A loop crowded with carboxylates, a cluster of aromatic and aliphatic side chains, and a helix bearing both charges lie side by side on this target, a DUF6894 domain-containing protein from Sphingopyxis. The chemical problem for a binder, here a nanobody, is to cover such a mixed surface while making up for the water it strips from polar groups.

Target sequence: MPRYFFHSSSGQRELDDEGVELRDTDAARVEAARYAGHLLGDNPELINDVDTLRVEVTDEDGCLCCAVLVATVDARRKIERPSPQV

Starting nanobody: EVQLVESGGGLVQPGGSLTLSCAASGSISSFYYMAWYRQAPGKKRELVAGIYADGDTEYMDSVKGRFTISRDNAKNSVYLQMNSLRAEDTAVYYCAAYEYSSRRIRQYWGQGTLVTVSS

Computed backbone of the complex, before any changes:
Amino acid sequence: MPRYFFHSSSGQRELDDEGVELRDTDAARVEAARYAGHLLGDNPELINDVDTLRVEVTDEDGCLCCAVLVATVDARRKIERPSPQV
Amino acid sequence: EVQLVESGGGLVQPGGSLTLSCAASGSISSFYYMAWYRQAPGKKRELVAGIYADGDTEYMDSVKGRFTISRDNAKNSVYLQMNSLRAEDTAVYYCAAYEYSSRRIRQYWGQGTLVTVSS
Repeated sequence: MPRYFFHSSSGQRELDDEGVELRDTDAARVEAARYAGHLLGDNPELINDVDTLRVEVTDEDGCLCCAVLVATVDARRKIERPSPQV
Repeated sequence: EVQLVESGGGLVQPGGSLTLSCAASGSISSFYYMAWYRQAPGKKRELVAGIYADGDTEYMDSVKGRFTISRDNAKNSVYLQMNSLRAEDTAVYYCAAYEYSSRRIRQYWGQGTLVTVSS
């Protein structure tokens, strides 16, 4: 069974030095998506206008297999507060 | 410490049935995915069936329609009902469980239980 390592970052990198055995690269891609969703659900603050959530999957040779990026885009550019300064 | 304890393996004739069971001990957390793998002599370990906490299942093609995976979330247990067994199903069957812990994925393995299908 191939072993895959799921590294995460959102400004600060969290290295996976343990890994998990999964059937193939397609399974690892699905798991990366599930893992990114789990991280977001537990830690929604990982995404802001400066940081993105990144999950990078490497194999036992250290080769990158896939990456999942999650970001928010502020789309309120057409309406700014007329002048509620402070 | 999480421990997976498997049971239900044995000798059975072709066309027969067996039910494998796996119970997790030493864990309070629920697993988001549990699965059965098998390894025949001289072969690589392969996924037989898997089940998610929400009940979604997956099966390898050669066991579809013959094997059924199920789980009991309250007991952290997973089961494999094997029907219409064939000689090629002879293998050591391993239980695996997956959890999220400390911003990583943790995987646990059982010790394996032997299934022999022989006339």

All structures and mutation effects here come from computational prediction, and none is measured. Residues are numbered sequentially along each chain, without an antibody numbering scheme. Each variant is made from, and compared with, the reference, meaning the best design so far.

## Variant 1: R103A

Problem: In the binder's CDR3, R103 hydrogen-bonds to target S8, lies against E14 and L39, and makes a backbone hydrogen bond with Y35. Can the R103A variant out-bind the reference?

Solution: No, it is predicted to fall short. The model cannot place it reliably, which suggests that a methyl group is a poor substitute for this long, polar side chain.

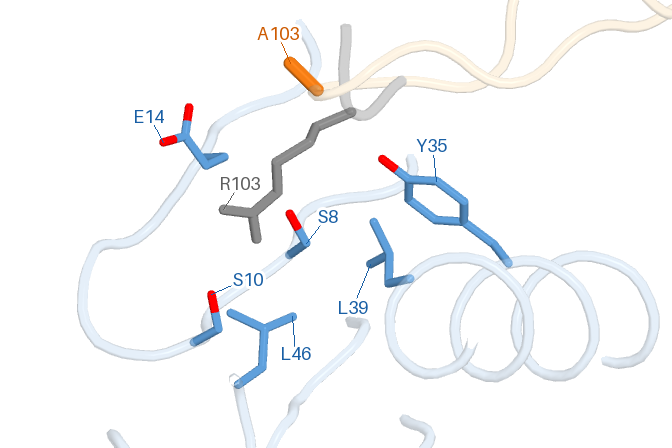
R103A near target S8, E14, Y35 and L39, with the old side chain gray, the new one orange and target residues blue. The close-ups each come from a single predicted structure, whose polar contacts are dashed; a bond that most other predictions lack is treated as absent in the text.

## Variant 2: Y32N

Problem: Y32, in CDR1, rests on target E31 and hydrogen-bonds to it. Would Y32N make the binder better?

Solution: Probably, yes, by a wide margin, and this becomes the reference. N32 only grazes target H38, but binder D54 and D56 gain salt bridges to target R34, and binder L47 meets target R23. Binder R103 loses its hydrogen bonds to target S8 and Y35. Removing the ring may let the whole nanobody settle differently.

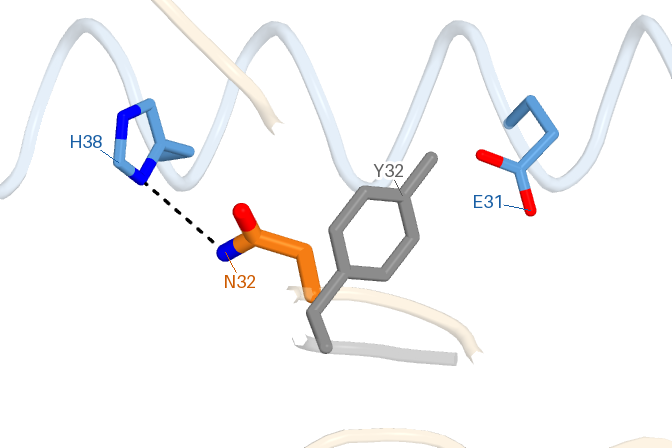
Y32N with target E31 and H38.

## Variant 3: R103S

Problem: Binder R103 now forms a salt bridge with target E14. True or false: R103S would boost affinity for the target.

Solution: False; predicted affinity goes down. Serine touches target E14 and makes a backbone hydrogen bond with Y35, but the salt bridge disappears and binder W109 leaves target M1. Like alanine, serine may be too short here.

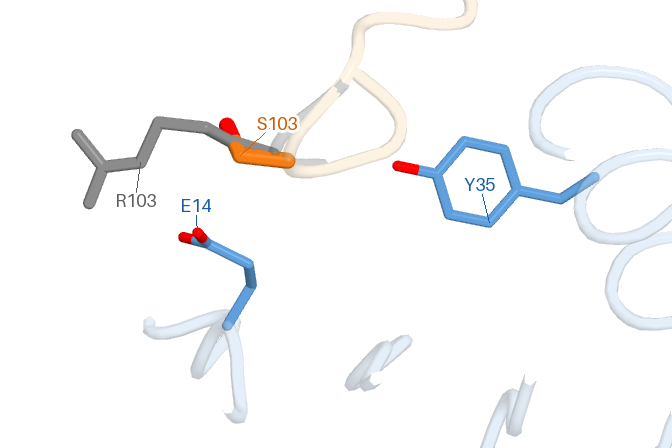
R103S with target E14 and Y35.

## Variant 4: Y33F, S101M, I105V

Problem: Y33 in CDR1 brushes target E31. In CDR3, S101 makes a backbone hydrogen bond with target Y35, and I105 nestles against target F6, V20 and Y35. Can the Y33F, S101M, I105V variant out-bind the reference?

Solution: No, it is predicted to fall far short, with no dependable binding geometry. Valine may underfill the hydrophobic cluster, but the larger methionine or the missing tyrosine hydroxyl could also be responsible.

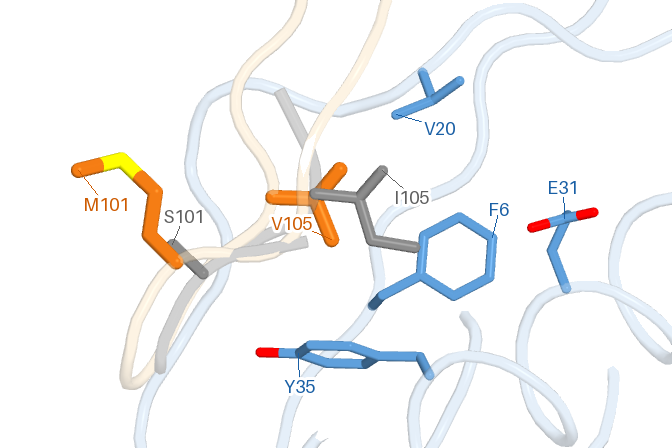
I105V and S101M with target F6, V20, E31 and Y35.

## Variant 5: Y98W

Problem: Y98, in CDR3, contacts target V20 and L22 and hydrogen-bonds to the backbone of E21. Would Y98W make the binder better?

Solution: Probably not; it looks much worse. Tryptophan instead lies against target E31 and hydrogen-bonds to it. Binder D54 and D56 lose target R34, and binder L47 loses target R23, so the larger ring may push the nanobody out of position.

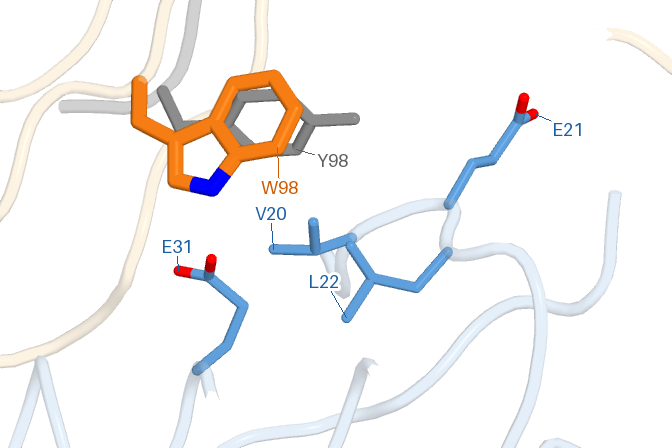
Y98W with target V20, E21, L22 and E31.

## Variant 6: D54R

Problem: D54, in CDR2, forms a salt bridge with target R34. True or false: D54R would strengthen binding.

Solution: False; computed affinity drops. The new arginine finds no lasting partner, and binder D56 and L47 lose their contacts with target R34 and R23, respectively. Repulsion between the new charge and target R34 is a plausible cause.

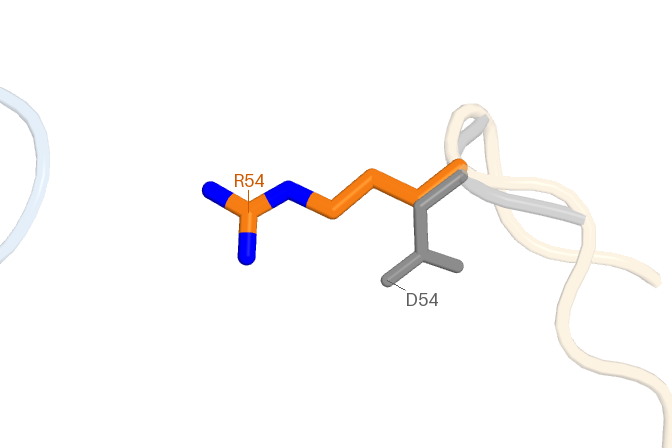
D54R, with the old binder laid onto the new pose.

## Variant 7: Y33P, Y100R, I105K

Problem: Binder Y33 skims target E31. Y100, in CDR3, hydrogen-bonds to that glutamate and lies along target R34, Y35 and H38, while binder I105 covers target F6, V20 and Y35. Can the Y33P, Y100R, I105K variant out-bind the reference?

Solution: No, its modelled binding is far poorer, and no convincing complex emerges. Burying lysine among nonpolar groups is probably costly, though that cannot be separated from losing an aromatic ring or constraining CDR1 with proline.

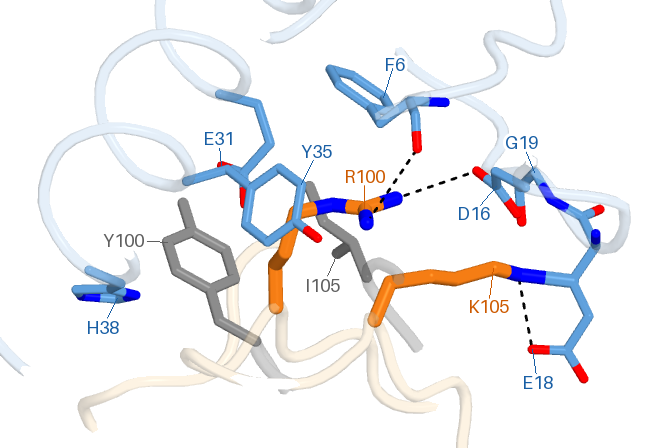
Y100R and I105K with target F6, D16, E18, E31, Y35 and H38.

## Variant 8: R104G

Problem: R104, in CDR3, forms salt bridges with target D16 and E18 and a backbone hydrogen bond with Y35. Would R104G make the binder better?

Solution: Probably not; it looks worse. Glycine keeps only the backbone bond, and binder L47, D54 and D56 also lose their partners. The acidic loop seems to favor a positive side chain here.

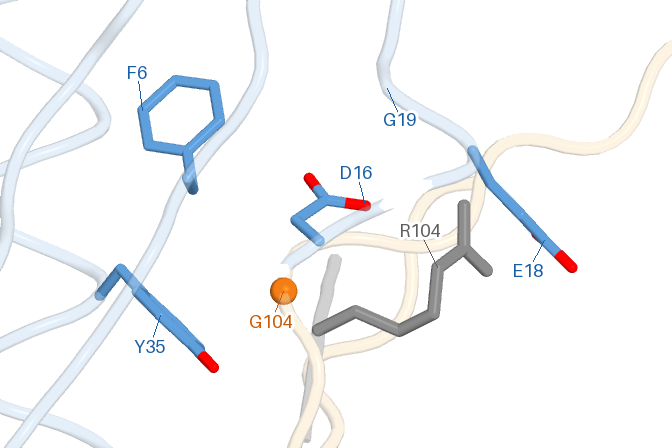
R104G with target F6, D16, E18, G19 and Y35.

## Variant 9: Y98R

Problem: Binder Y98 still sits on target V20 and L22, hydrogen-bonded to the E21 backbone. True or false: Y98R would boost affinity.

Solution: True, predicted affinity goes up, and Y98R joins Y32N in the reference. Arginine lies against target E31 and forms a salt bridge with it. Binder Y100 and I105 also close onto that glutamate, although binder L47 leaves target R23. Tryptophan reaches the same residue yet fares poorly, so charge and flexibility probably make the difference.

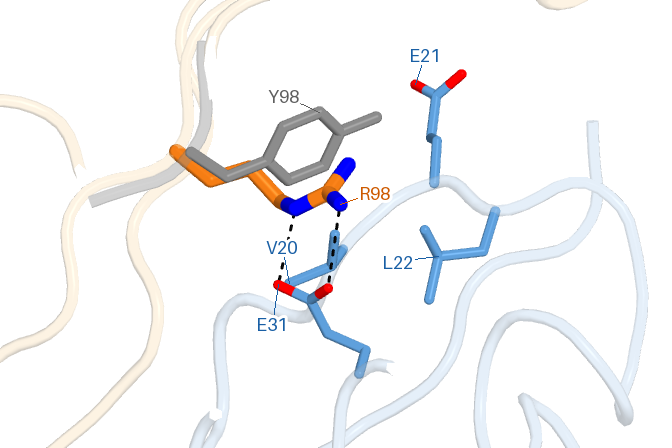
Y98R with target V20, E21, L22 and E31.

## Variant 10: R103S, R104G, R106P

Problem: In CDR3, R103 pairs with target E14, R104 now pairs with target D17 and E18, and R106 just reaches target E18. Can the R103S, R104G, R106P variant out-bind the reference?

Solution: No, it is expected to bind far more weakly, and its placement is uncertain. The first two mutations each hurt alone in an earlier reference. Removing three positive charges likely weakens attraction to the acidic loop, and proline may distort CDR3.

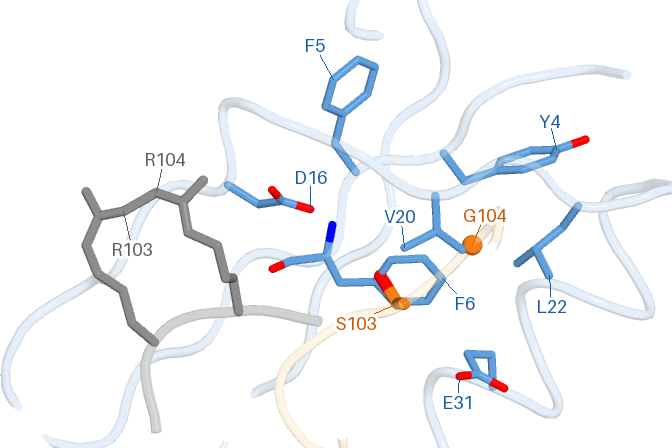
R104G and R103S, laid onto the earlier design's pose, with target F6, D16, V20, L22 and E31.

## Variant 11: Y52E, R98K, S102F

Problem: Y52 in CDR2 leans on target R34. In CDR3, R98 pairs with target E31, and S102 lightly touches target S8, Y35 and L39. Would Y52E, R98K and S102F together make the binder better?

Solution: Probably not; it looks much worse. Binder E52 forms a salt bridge with target R34, and F102 spreads over target S8, S9, E14, L39 and L46. Binder K98 keeps the bridge to target E31 but approaches the like charge of R34. Meanwhile, binder R45, D54 and D56 lose their salt bridges. These costs may outweigh the new contacts, though no single mutation can be blamed.

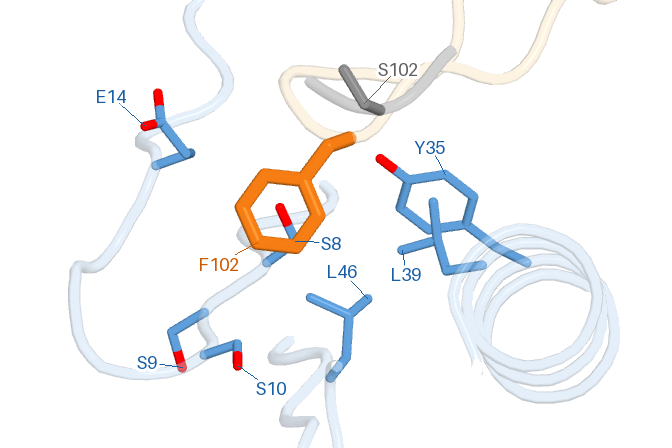
S102F with target S8, S9, E14, Y35, L39 and L46.

## Variant 12: R104Y

Problem: Binder R104 bridges target D17 and E18. True or false: R104Y would raise affinity.

Solution: False; modelled affinity falls sharply. Tyrosine retains only the backbone hydrogen bond with target Y35, and binder Q107 loses its bond to the backbone of target E21. Since both a tiny and a large neutral residue do worse here, charge is probably what matters.

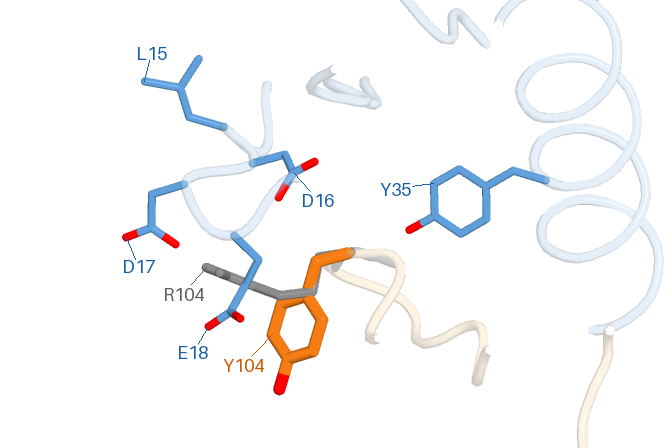
R104Y with target L15, D16, D17, E18 and Y35.

## Variant 13: Q107W

Problem: Q107, in CDR3, rests on target V20 and E21 and hydrogen-bonds to the latter's backbone. Can the Q107W variant out-bind the reference?

Solution: No, it falls far short in the prediction. Tryptophan keeps only target V20. Binder R103 gains a backbone hydrogen bond with target S8, but both CDR2 bridges to target R34 break, and binder Y100 no longer presses against target E31. The bulky indole apparently cannot reproduce the amide's fit.

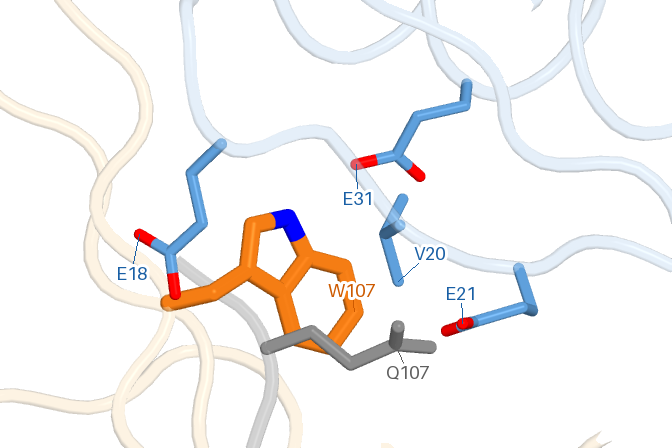
Q107W with target E18, V20, E21 and E31.

## Variant 14: D56S, S101T, R103Q

Problem: D56 in CDR2 pairs with target R34. In CDR3, S101 makes a backbone hydrogen bond with target Y35, and R103 pairs with target E14. Would D56S, S101T and R103Q together make the binder better?

Solution: Probably, yes, and all three enter the reference. T101 keeps the backbone bond, while S56 only grazes target R34 and Q103 skims target S8, E14 and Y35. With two salt bridges gone, the contacts do not explain the gain, and no mutation is isolated. Glutamine may preserve a useful length that alanine and serine lack at position 103.

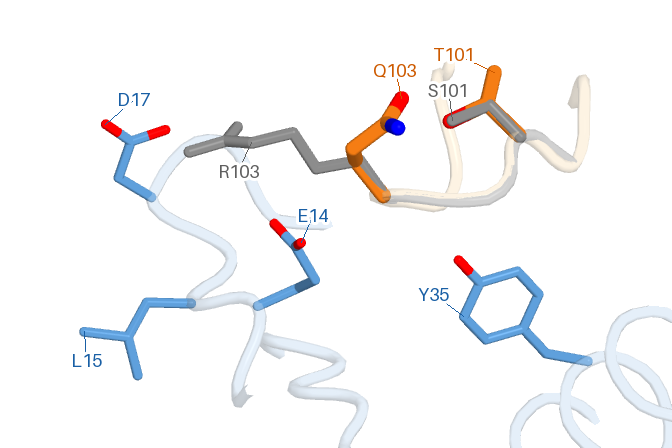
R103Q and S101T with target E14, L15, D17 and Y35.

## Variant 15: R104Y

Problem: In the updated reference, binder R104 still bridges target D17 and E18. True or false: R104Y would boost affinity in this setting.

Solution: False; predicted affinity again drops steeply. The ring now lies against target D16 and E18, and the backbone bond with Y35 survives, but binder Q107 loses target V20 and E21 altogether. Aromatic packing seems unable to replace the ion pairs.

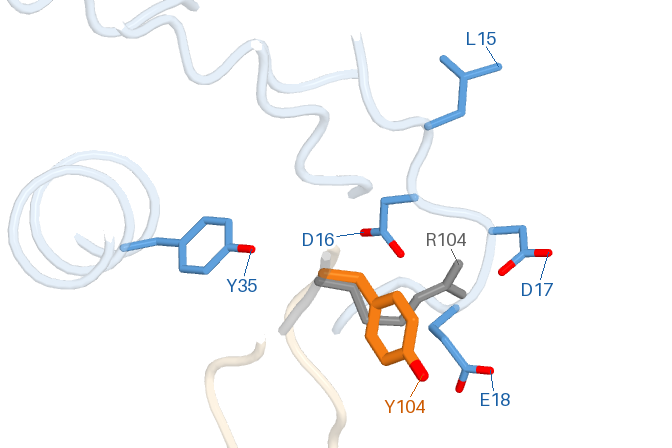
R104Y beside target L15, D16, D17, E18 and Y35.

## Variant 16: I105A

Problem: Binder I105 sits among target F6, V20, E31 and Y35. Can the I105A variant out-bind the reference?

Solution: No, it is predicted to fall far short, with no trustworthy docked arrangement. Alanine probably leaves the hydrophobic cluster unfilled. This single mutation supports the suspicion that I105V and I105K contribute to the losses in their combinations.

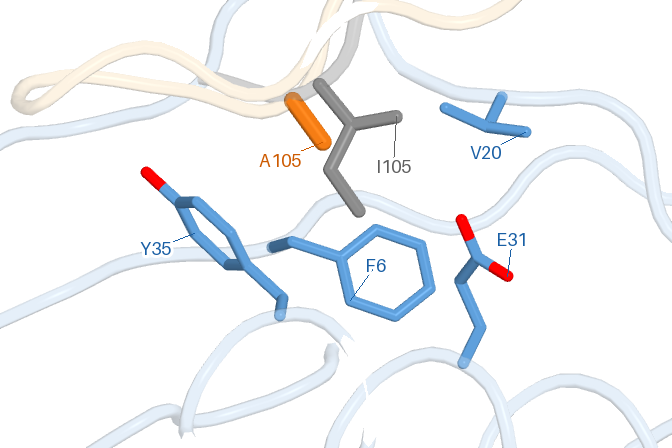
I105A with target F6, V20, E31 and Y35.

## Variant 17: S102D

Problem: Binder S102 makes only glancing contact with target S8, Y35 and L39. Would S102D make the binder better?

Solution: Probably not; it looks about the same, so the reference stays. Aspartate approaches the like charge of target D42, and binder framework residues R45 and W109 lose target E21. The contacts do not explain the tie, though a loosely held position may tolerate a small polar replacement.

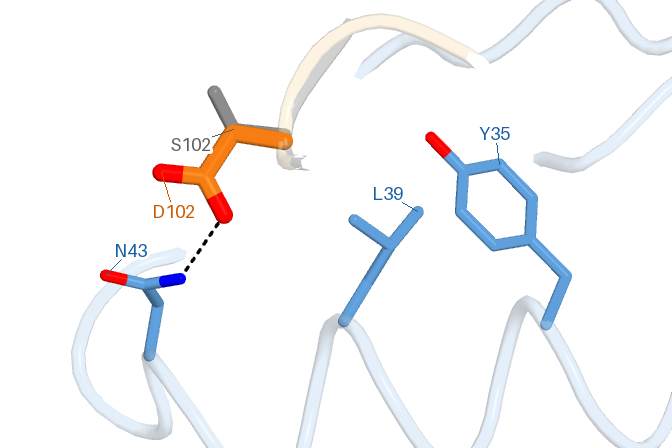
S102D with target Y35, L39 and N43.

## What the target wants

The best design carries Y32N, D56S, Y98R, S101T and R103Q. It is predicted to bind far better than the start, with a confidently modelled interface.

Final nanobody: EVQLVESGGGLVQPGGSLTLSCAASGSISSFNYMAWYRQAPGKKRELVAGIYADGSTEYMDSVKGRFTISRDNAKNSVYLQMNSLRAEDTAVYYCAAREYTSQRIRQYWGQGTLVTVSS

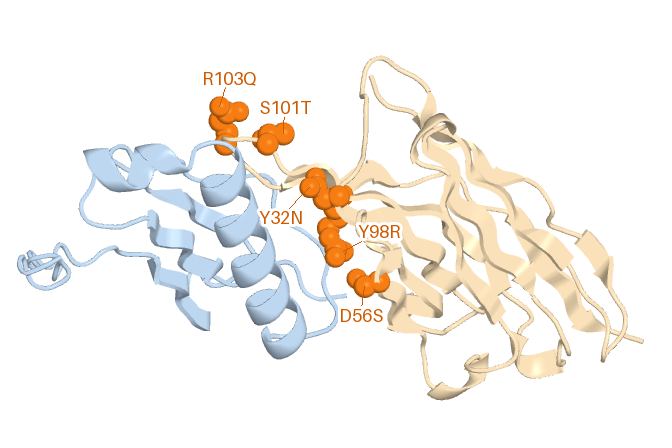
The whole final complex, with the target pale blue, the binder pale orange and side chains that differ from the start as orange spheres.

The predictions favor an interface carried by CDR3. At its center, binder I105 supplies a full-sized branched hydrophobic group for target F6, V20 and Y35, and binder Y100 lays an aromatic ring along the helix. Arginines flank them, with binder R98 meeting target E31 and binder R104 meeting target D17 and E18. Binder Q107 offers an amide to the backbone of target E21. Around the edge, binder Y52 rests on target R34, while framework Y37, R45 and W109 cover target M1 and E21.

The predictions also prefer asparagine to tyrosine at binder position 32 and appear to suit a long polar residue, not necessarily charged, at 103. They argue against shrinking I105, neutralizing R104, placing tryptophan at 98 or 107, or putting a positive charge at 54, where it would face target R34.